# A helical minibinder against an ABM domain-containing protein

The binder covers a mostly helical face of its target, an ABM domain-containing protein from Actinomycetota, along with an adjoining loop and a few strand residues. This surface mixes nonpolar patches with acidic side chains, and the 94-residue binder meets it with two helices. All structures and effects on binding here come from computer predictions, not from measurements.

Target: MAGFVQIIEMKTSRYDEVDKLTDEWRAQTQGRRATGRAMVTKDRDTPNTYVVVVEFPSHEAAMKNNDLPETAQFAEQMAKLCDAPPTFRNLDLEKVESD

Starting binder: NEEIEELEEEIRDLRKMVGWLMAFLGNLWQMYYSVQRELEEMEENGDEDEEEIERKERQMRRLMAYIQRIQRRIEELREEIEELEEELEEARRQ

The predicted pose of the binder on its target:
Amino acid sequence: MAGFVQIIEMKTSRYDEVDKLTDEWRAQTQGRRATGRAMVTKDRDTPNTYVVVVEFPSHEAAMKNNDLPETAQFAEQMAKLCDAPPTFRNLDLEKVESD
Amino acid sequence: NEEIEELEEEIRDLRKMVGWLMAFLGNLWQMYYSVQRELEEMEENGDEDEEEIERKERQMRRLMAYIQRIQRRIEELREEIEELEEELEEARRQ
Repeated sequence: MAGFVQIIEMKTSRYDEVDKLTDEWRAQTQGRRATGRAMVTKDRDTPNTYVVVVEFPSHEAAMKNNDLPETAQFAEQMAKLCDAPPTFRNLDLEKVESD
Repeated sequence: NEEIEELEEEIRDLRKMVGWLMAFLGNLWQMYYSVQRELEEMEENGDEDEEEIERKERQMRRLMAYIQRIQRRIEELREEIEELEEELEEARRQ
């Protein structure tokens, strides 16, 4: 079973607006995204820094999600709310352990 | 000088948009390259799963088309920036 995780780092002092924009994008793309869970975290040590962990069933699913027409428009709107371009890490899931 | 400040802010916003799209484009290229490596590995291993090969080739074609659309959008923004920079220069001369 292959799983895929994308980690996105964003820098913003306007997270409430980022959150609202993200909600709008999710509503616009409902039913056309192939994501599982998305976890938004705030870096405890680096100010204005958020790390989003997005789970996908596969690399192919992540490509389809990024290939949506609304995603580029979303990126343009996000740019105005953020302090720097984002960074991405594309990761294959090797193992899940839980207690 | 309100006009100059407004032009400067608009140019700054457009430059931020270009920066974000470039980062997004960089990620799309990494995804494209990742599929290309998988196809190369399949060829090296003698893997002849034609259905899987065709799926990956379709993925690459879809990504390339999308990459090209993002590149065009970046070009449009850069042209807009150039136009505003000319307006800013003219406003500063007056």

Each candidate is made from the parent, the best design so far, and compared with it. Target residues are labelled as such; all others belong to the binder.

## 1. Y66V

Y66, in helix 2, lies against target N66 and D67 and hydrogen-bonds to the backbone of target N66 and L68. With valine, predicted affinity is about the same, so the parent stays. V66 touches target D67, T71 and A72, and this packing may offset the lost hydrogen bonds.

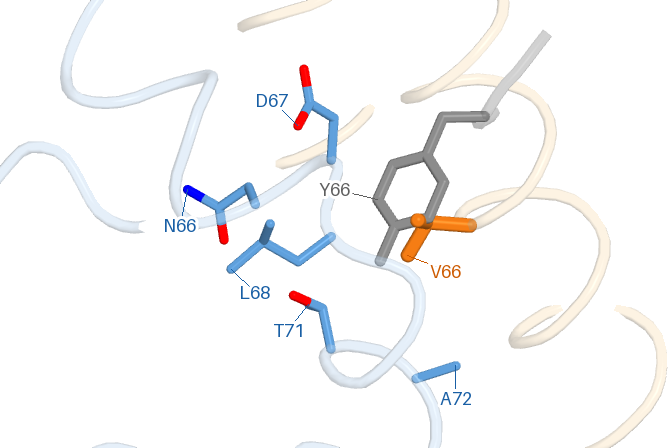
Y66V beside target N66, D67, L68, T71 and A72, with the old side chain gray, the new one orange and target residues blue. Dashes in these pictures mark polar contacts in a single prediction; only those that persist from model to model count as bonds in the text.

## 2. G19S+W20R

In helix 1, G19 grazes target P85, while W20 nestles among target M10, A75, M78, A79, C82, P85 and P86 and hydrogen-bonds to the backbone of target A84. Predicted binding is far weaker, and the pair is dropped. The variant cannot be placed reliably on the target. A charged arginine probably suits this nonpolar pocket poorly, though the serine may contribute too.

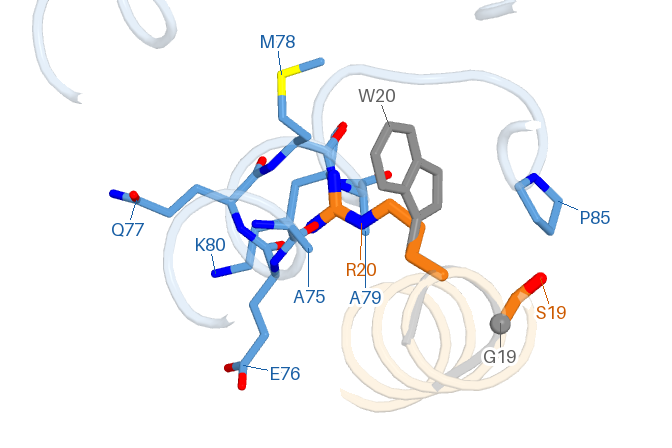
G19S+W20R laid onto the parent's pose, near target A75 through K80 and P85.

## 3. M31Q+L63K

M31 in helix 1 contacts target H59, A62 and M63, and L63 in helix 2 also rests on target M63. The predicted effect is neutral, and neither substitution is kept. Q31 loses target A62 but hydrogen-bonds to target N66, while K63 adds a salt bridge to target D67. These polar gains may only repay the cost of removing nonpolar side chains.

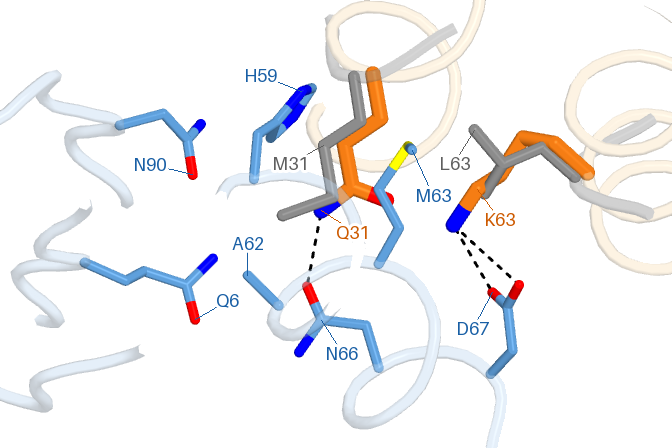
M31Q+L63K with target H59, A62, M63, N66 and D67 among the residues drawn.

## 4. L28S+Q59K

L28 in helix 1 brushes target N66; Q59 in helix 2 hydrogen-bonds to target E60 and touches target M63. Predicted affinity holds level, leaving the parent in place. S28 remains marginal, and K59 keeps only target M63, forming no salt bridge with the nearby glutamate. The original hydrogen bond appears dispensable.

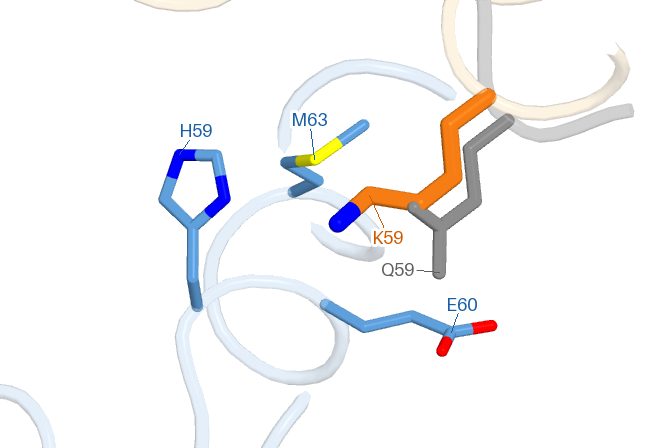
Q59K near target H59, E60 and M63.

## 5. L63S

This candidate shortens L63, which leans on target M63. Predicted affinity rises, and L63S enters the parent. S63 only skims target M63 and D67, but M31 now reaches target F4 and R55 lies against target E60. A small polar residue may let the surrounding helices settle more favorably.

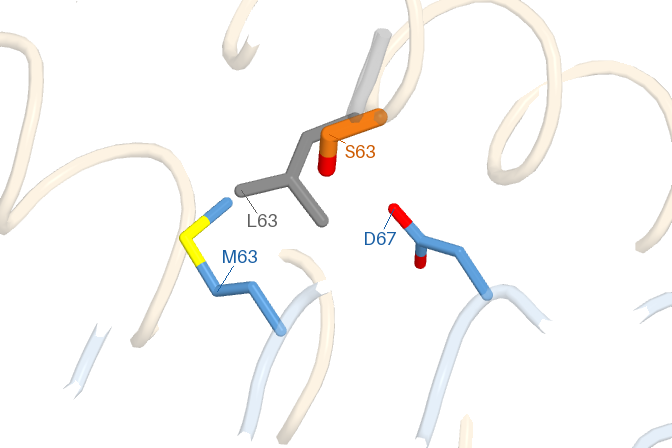
L63S beside target M63 and D67.

## 6. M17V+Y66V

M17 in helix 1 touches target E76 and A79. Y66 contacts target D67 and hydrogen-bonds to the backbone of target N66, L68 and A72. The candidate is expected to be a stronger binder, and both valines are carried forward.

V17 sits against target A79 and K80, and V66 against target D67. L21 and F24 gain target A75, and L28 closes on target N66, although K16 and W20 lose hydrogen bonds to the target backbone. Smaller side chains may allow a better fit. Y66V alone was neutral, but in a different parent, so neither substitution can take the credit.

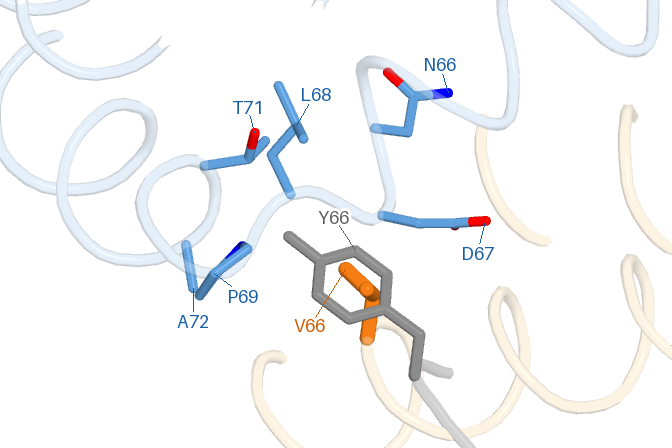
Y66V near target N66, D67, L68, P69, T71 and A72.

## 7. F24M+R78K

F24 in helix 1 rests on target A75, while R78 in helix 2 has no lasting contact with the target. Predicted binding is essentially unchanged, and the parent stands. M24 preserves the contact and K78 stays clear, suggesting that position 24 needs no aromatic ring.

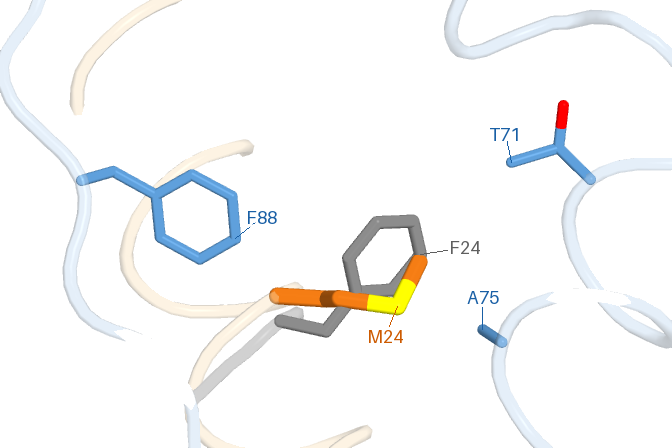
F24M near target T71, A75 and F88.

## 8. N1G+L28E

N1 is at the binder's tip, off the interface, and L28 lies against target N66. Predicted affinity neither rises nor falls appreciably, so the pair is set aside. G1 makes no contact, while E28 hydrogen-bonds to target N66, apparently an even trade for the leucine's packing.

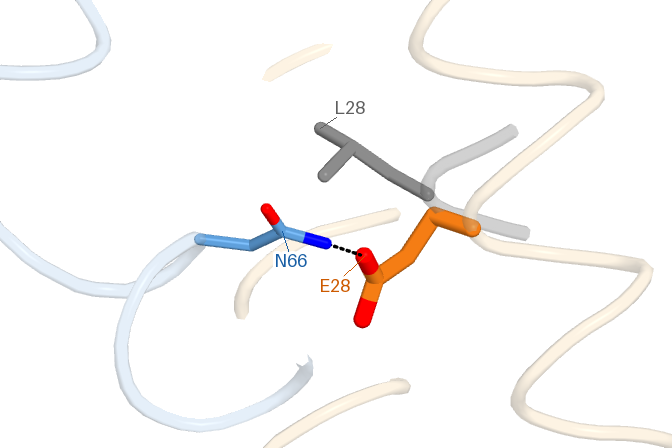
L28E beside target N66.

## 9. R78K

R78, which does not engage the target, is now substituted alone. The predicted effect is negligible, and arginine stays. K78 keeps the positive charge and likewise finds no partner, which probably explains the result.

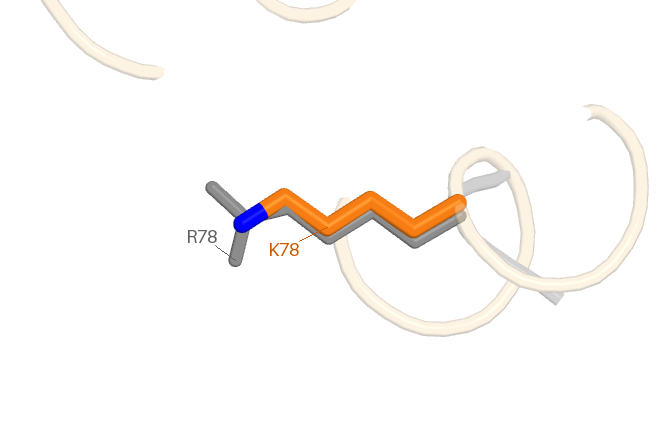
R78K, with no target residue close enough to draw.

## 10. S63K+V66A

In helix 2, S63 lightly touches target M63 and D67, and V66 contacts target D67. Predicted affinity is lower, and the parent is retained.

K63 lies against both of the serine's neighbors, with a hydrogen bond to the target M63 backbone and a salt bridge to target D67, which A66 still touches. However, M31 loses target F4, and Q59 loses target M63 and D67. The lysine may undo the fit that serine allowed, though the smaller alanine could also be responsible.

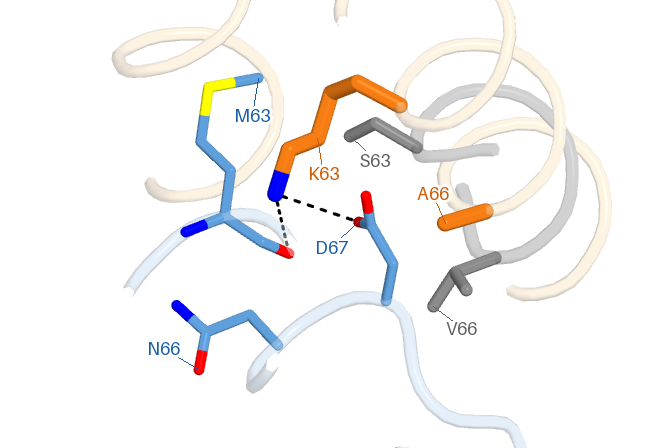
S63K+V66A near target M63, N66 and D67.

## 11. L14A+L28E

L14 in helix 1 makes no consistent target contact, and L28 touches target N66. The candidate is expected to bind about as well as the parent and is not adopted. A14 remains off the interface. E28 again hydrogen-bonds to target N66, while W20 and L21 lose target A75, so gains and losses may cancel.

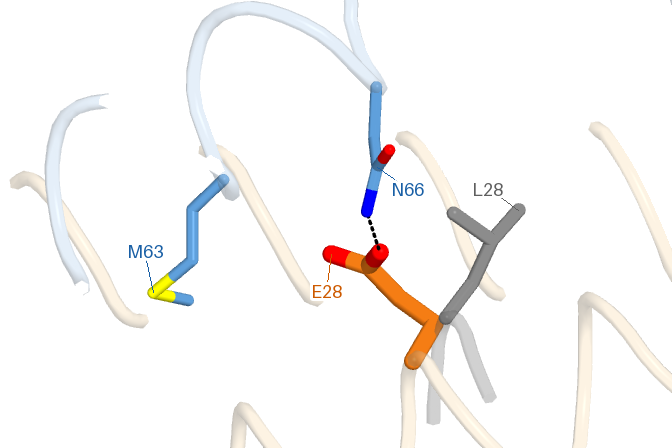
L28E near target M63 and N66.

## 12. L28E+S34T

L28 contacts target N66, and S34, farther along helix 1, just reaches target H59. Predicted affinity is comparable to the parent's, so neither change is kept. E28 makes its hydrogen bond, and T34 sits more firmly against target H59. That contact is probably too peripheral to matter.

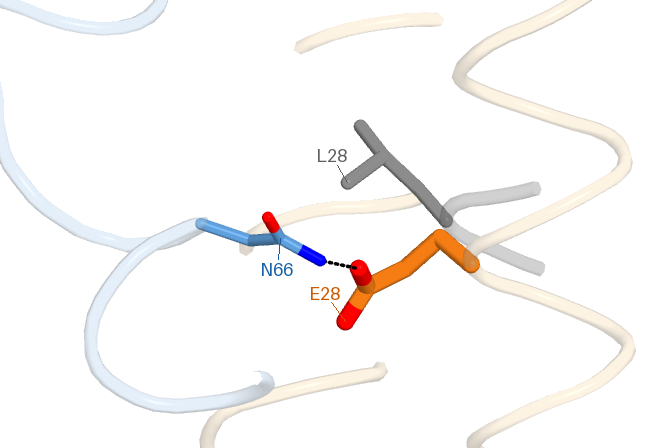
L28E next to target N66.

## 13. L14A

L14, which lies outside the interface, is trimmed on its own. Predicted binding stays much the same, as does the parent. A14 touches nothing on the target, and K16 regains a hydrogen bond to the target C82 backbone without evident benefit.

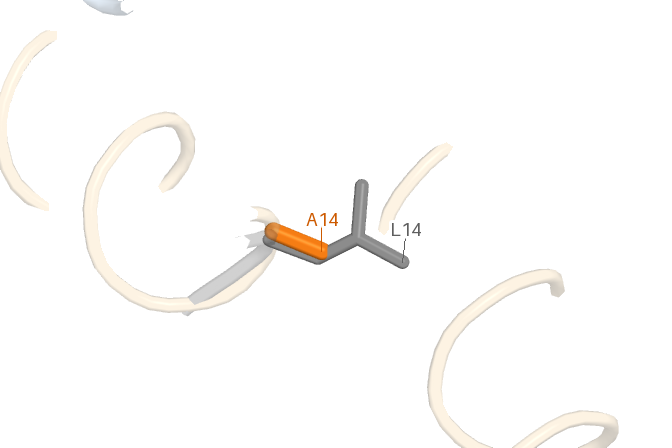
L14A, with no target residue near enough to show.

## 14. E54Q

E54 in helix 2 has no regular partner on the target. The predicted effect of removing its charge is neutral, and glutamate is retained. Q54 makes no contact either, so this position seems too remote for its charge to count.

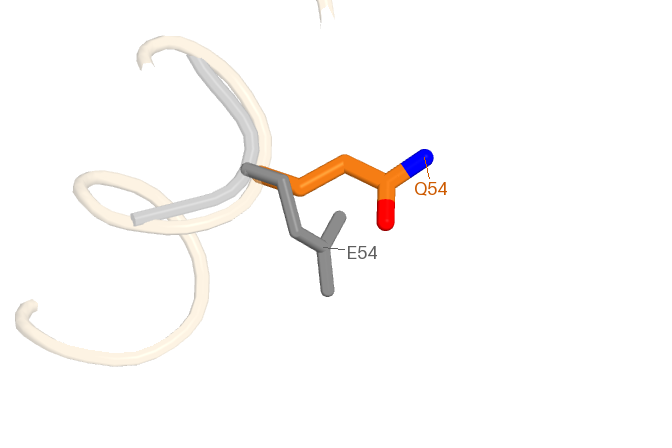
E54Q, with no target residue within drawing range.

## 15. S63V

S63 sits at the fringe of target M63 and D67. With valine, predicted affinity falls, so serine stays. V63 presses on target M63, but M31 loses target F4, and L21 and F24 lose target A75. Because leucine also fares worse than serine in prediction, nonpolar bulk here probably disturbs packing elsewhere.

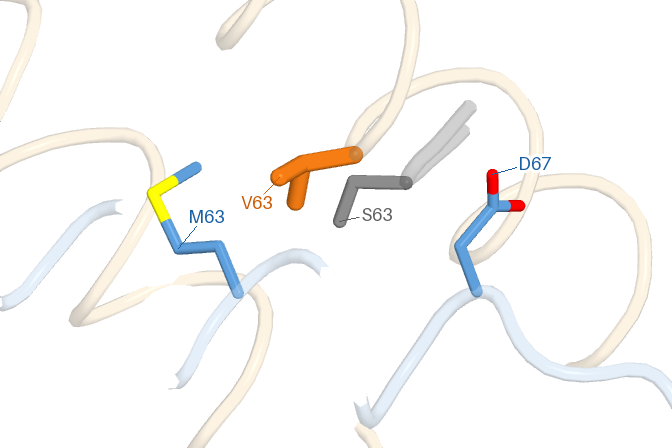
S63V beside target M63 and D67.

## 16. G19A

G19 makes only glancing contact with target P85. Predicted affinity shows no real change, and the parent keeps glycine. A19 touches the proline just as lightly. Room for a small side chain here suggests, without proving, that W20R drove the predicted loss in candidate 2.

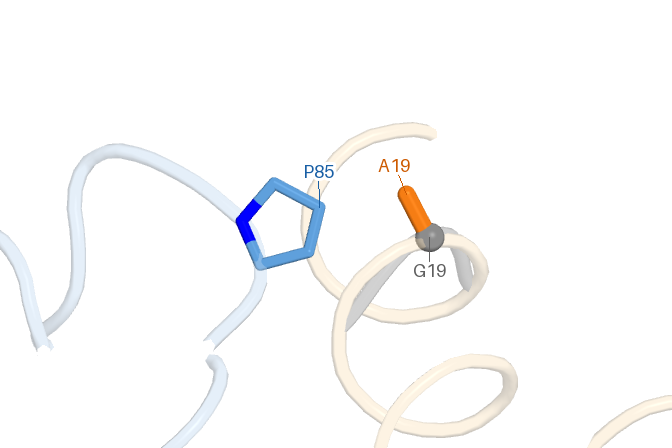
G19A beside target P85.

## 17. F24R+L28S

F24 lies on target A75 and L28 on target N66. The candidate is expected to be neither a stronger nor a weaker binder, and it is not carried forward. R24 hydrogen-bonds to the backbone of target N66, and S28 also bonds to that residue. This part of the interface seems to accept polar contacts in place of nonpolar ones.

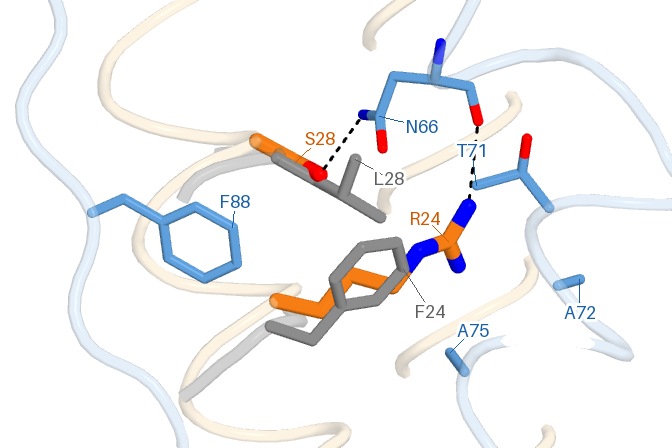
F24R+L28S near target N66, T71, A72, A75 and F88.

## 18. L77F

L77 in helix 2 brushes target E76. Predicted binding is level with the parent's, and leucine remains. F77 gets no firmer hold, probably because an acidic residue at the rim offers a ring little to bury against.

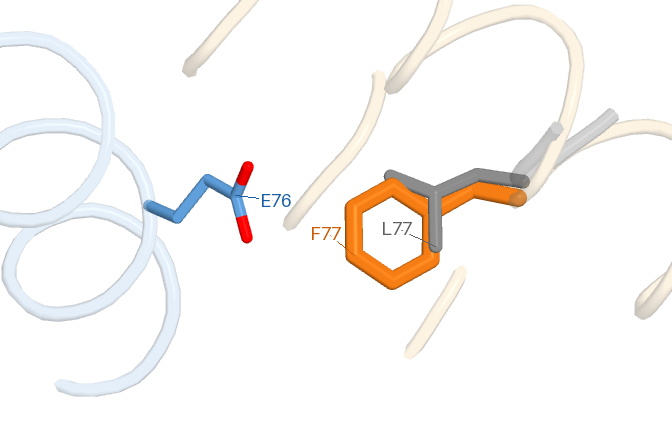
L77F near target E76.

## The resulting design

The best design is candidate 6, which carries M17V+L63S+Y66V. Its predicted binding is far stronger than the starting binder's, and its interface is modelled with confidence.

Final binder: NEEIEELEEEIRDLRKVVGWLMAFLGNLWQMYYSVQRELEEMEENGDEDEEEIERKERQMRRSMAVIQRIQRRIEELREEIEELEEELEEARRQ

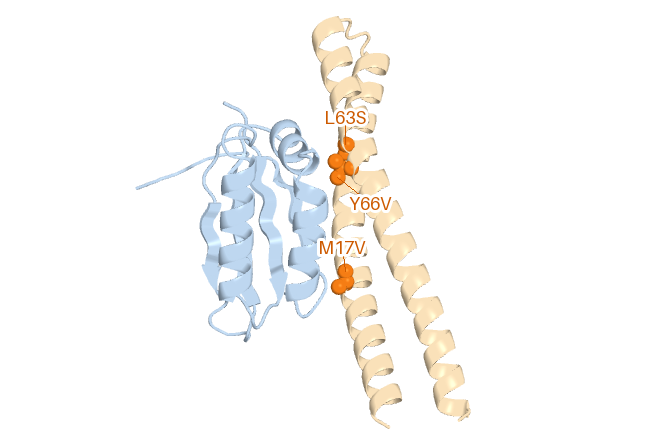
The final complex, with the target pale blue, the binder pale orange and the side chains that differ from the start as orange spheres.

## What the target wants from a binder

The predictions favor a nonpolar core along helix 1. W20 fills the pocket of target A75, M78, A79, C82, P85 and P86, with V17, L21 and A23 around it. M31 and V35 cover target M63, although glutamine at 31 is tolerated alongside L63K. N27 touches target F88 and hydrogen-bonds to target N90.

On helix 2, R55, R62 and R73 form modelled salt bridges with target E60, D67 and E76, respectively. These arginines were never substituted, so their individual value is unknown.

The predictions also favor modest side chains at key points: a small polar serine at 63, and valines at 17 and 66 as a pair. Positions 24 and 28 accept polar or nonpolar residues, and the changes tried at 1, 14, 54, 77 and 78 make little predicted difference.

The predictions argue against nonpolar bulk at 63, against S63K+V66A, and most strongly against G19S+W20R, which replaces the pocket-filling tryptophan with a charged residue. An extra hydrogen bond or salt bridge is no guarantee of higher predicted affinity; the fit of the whole interface appears to matter more.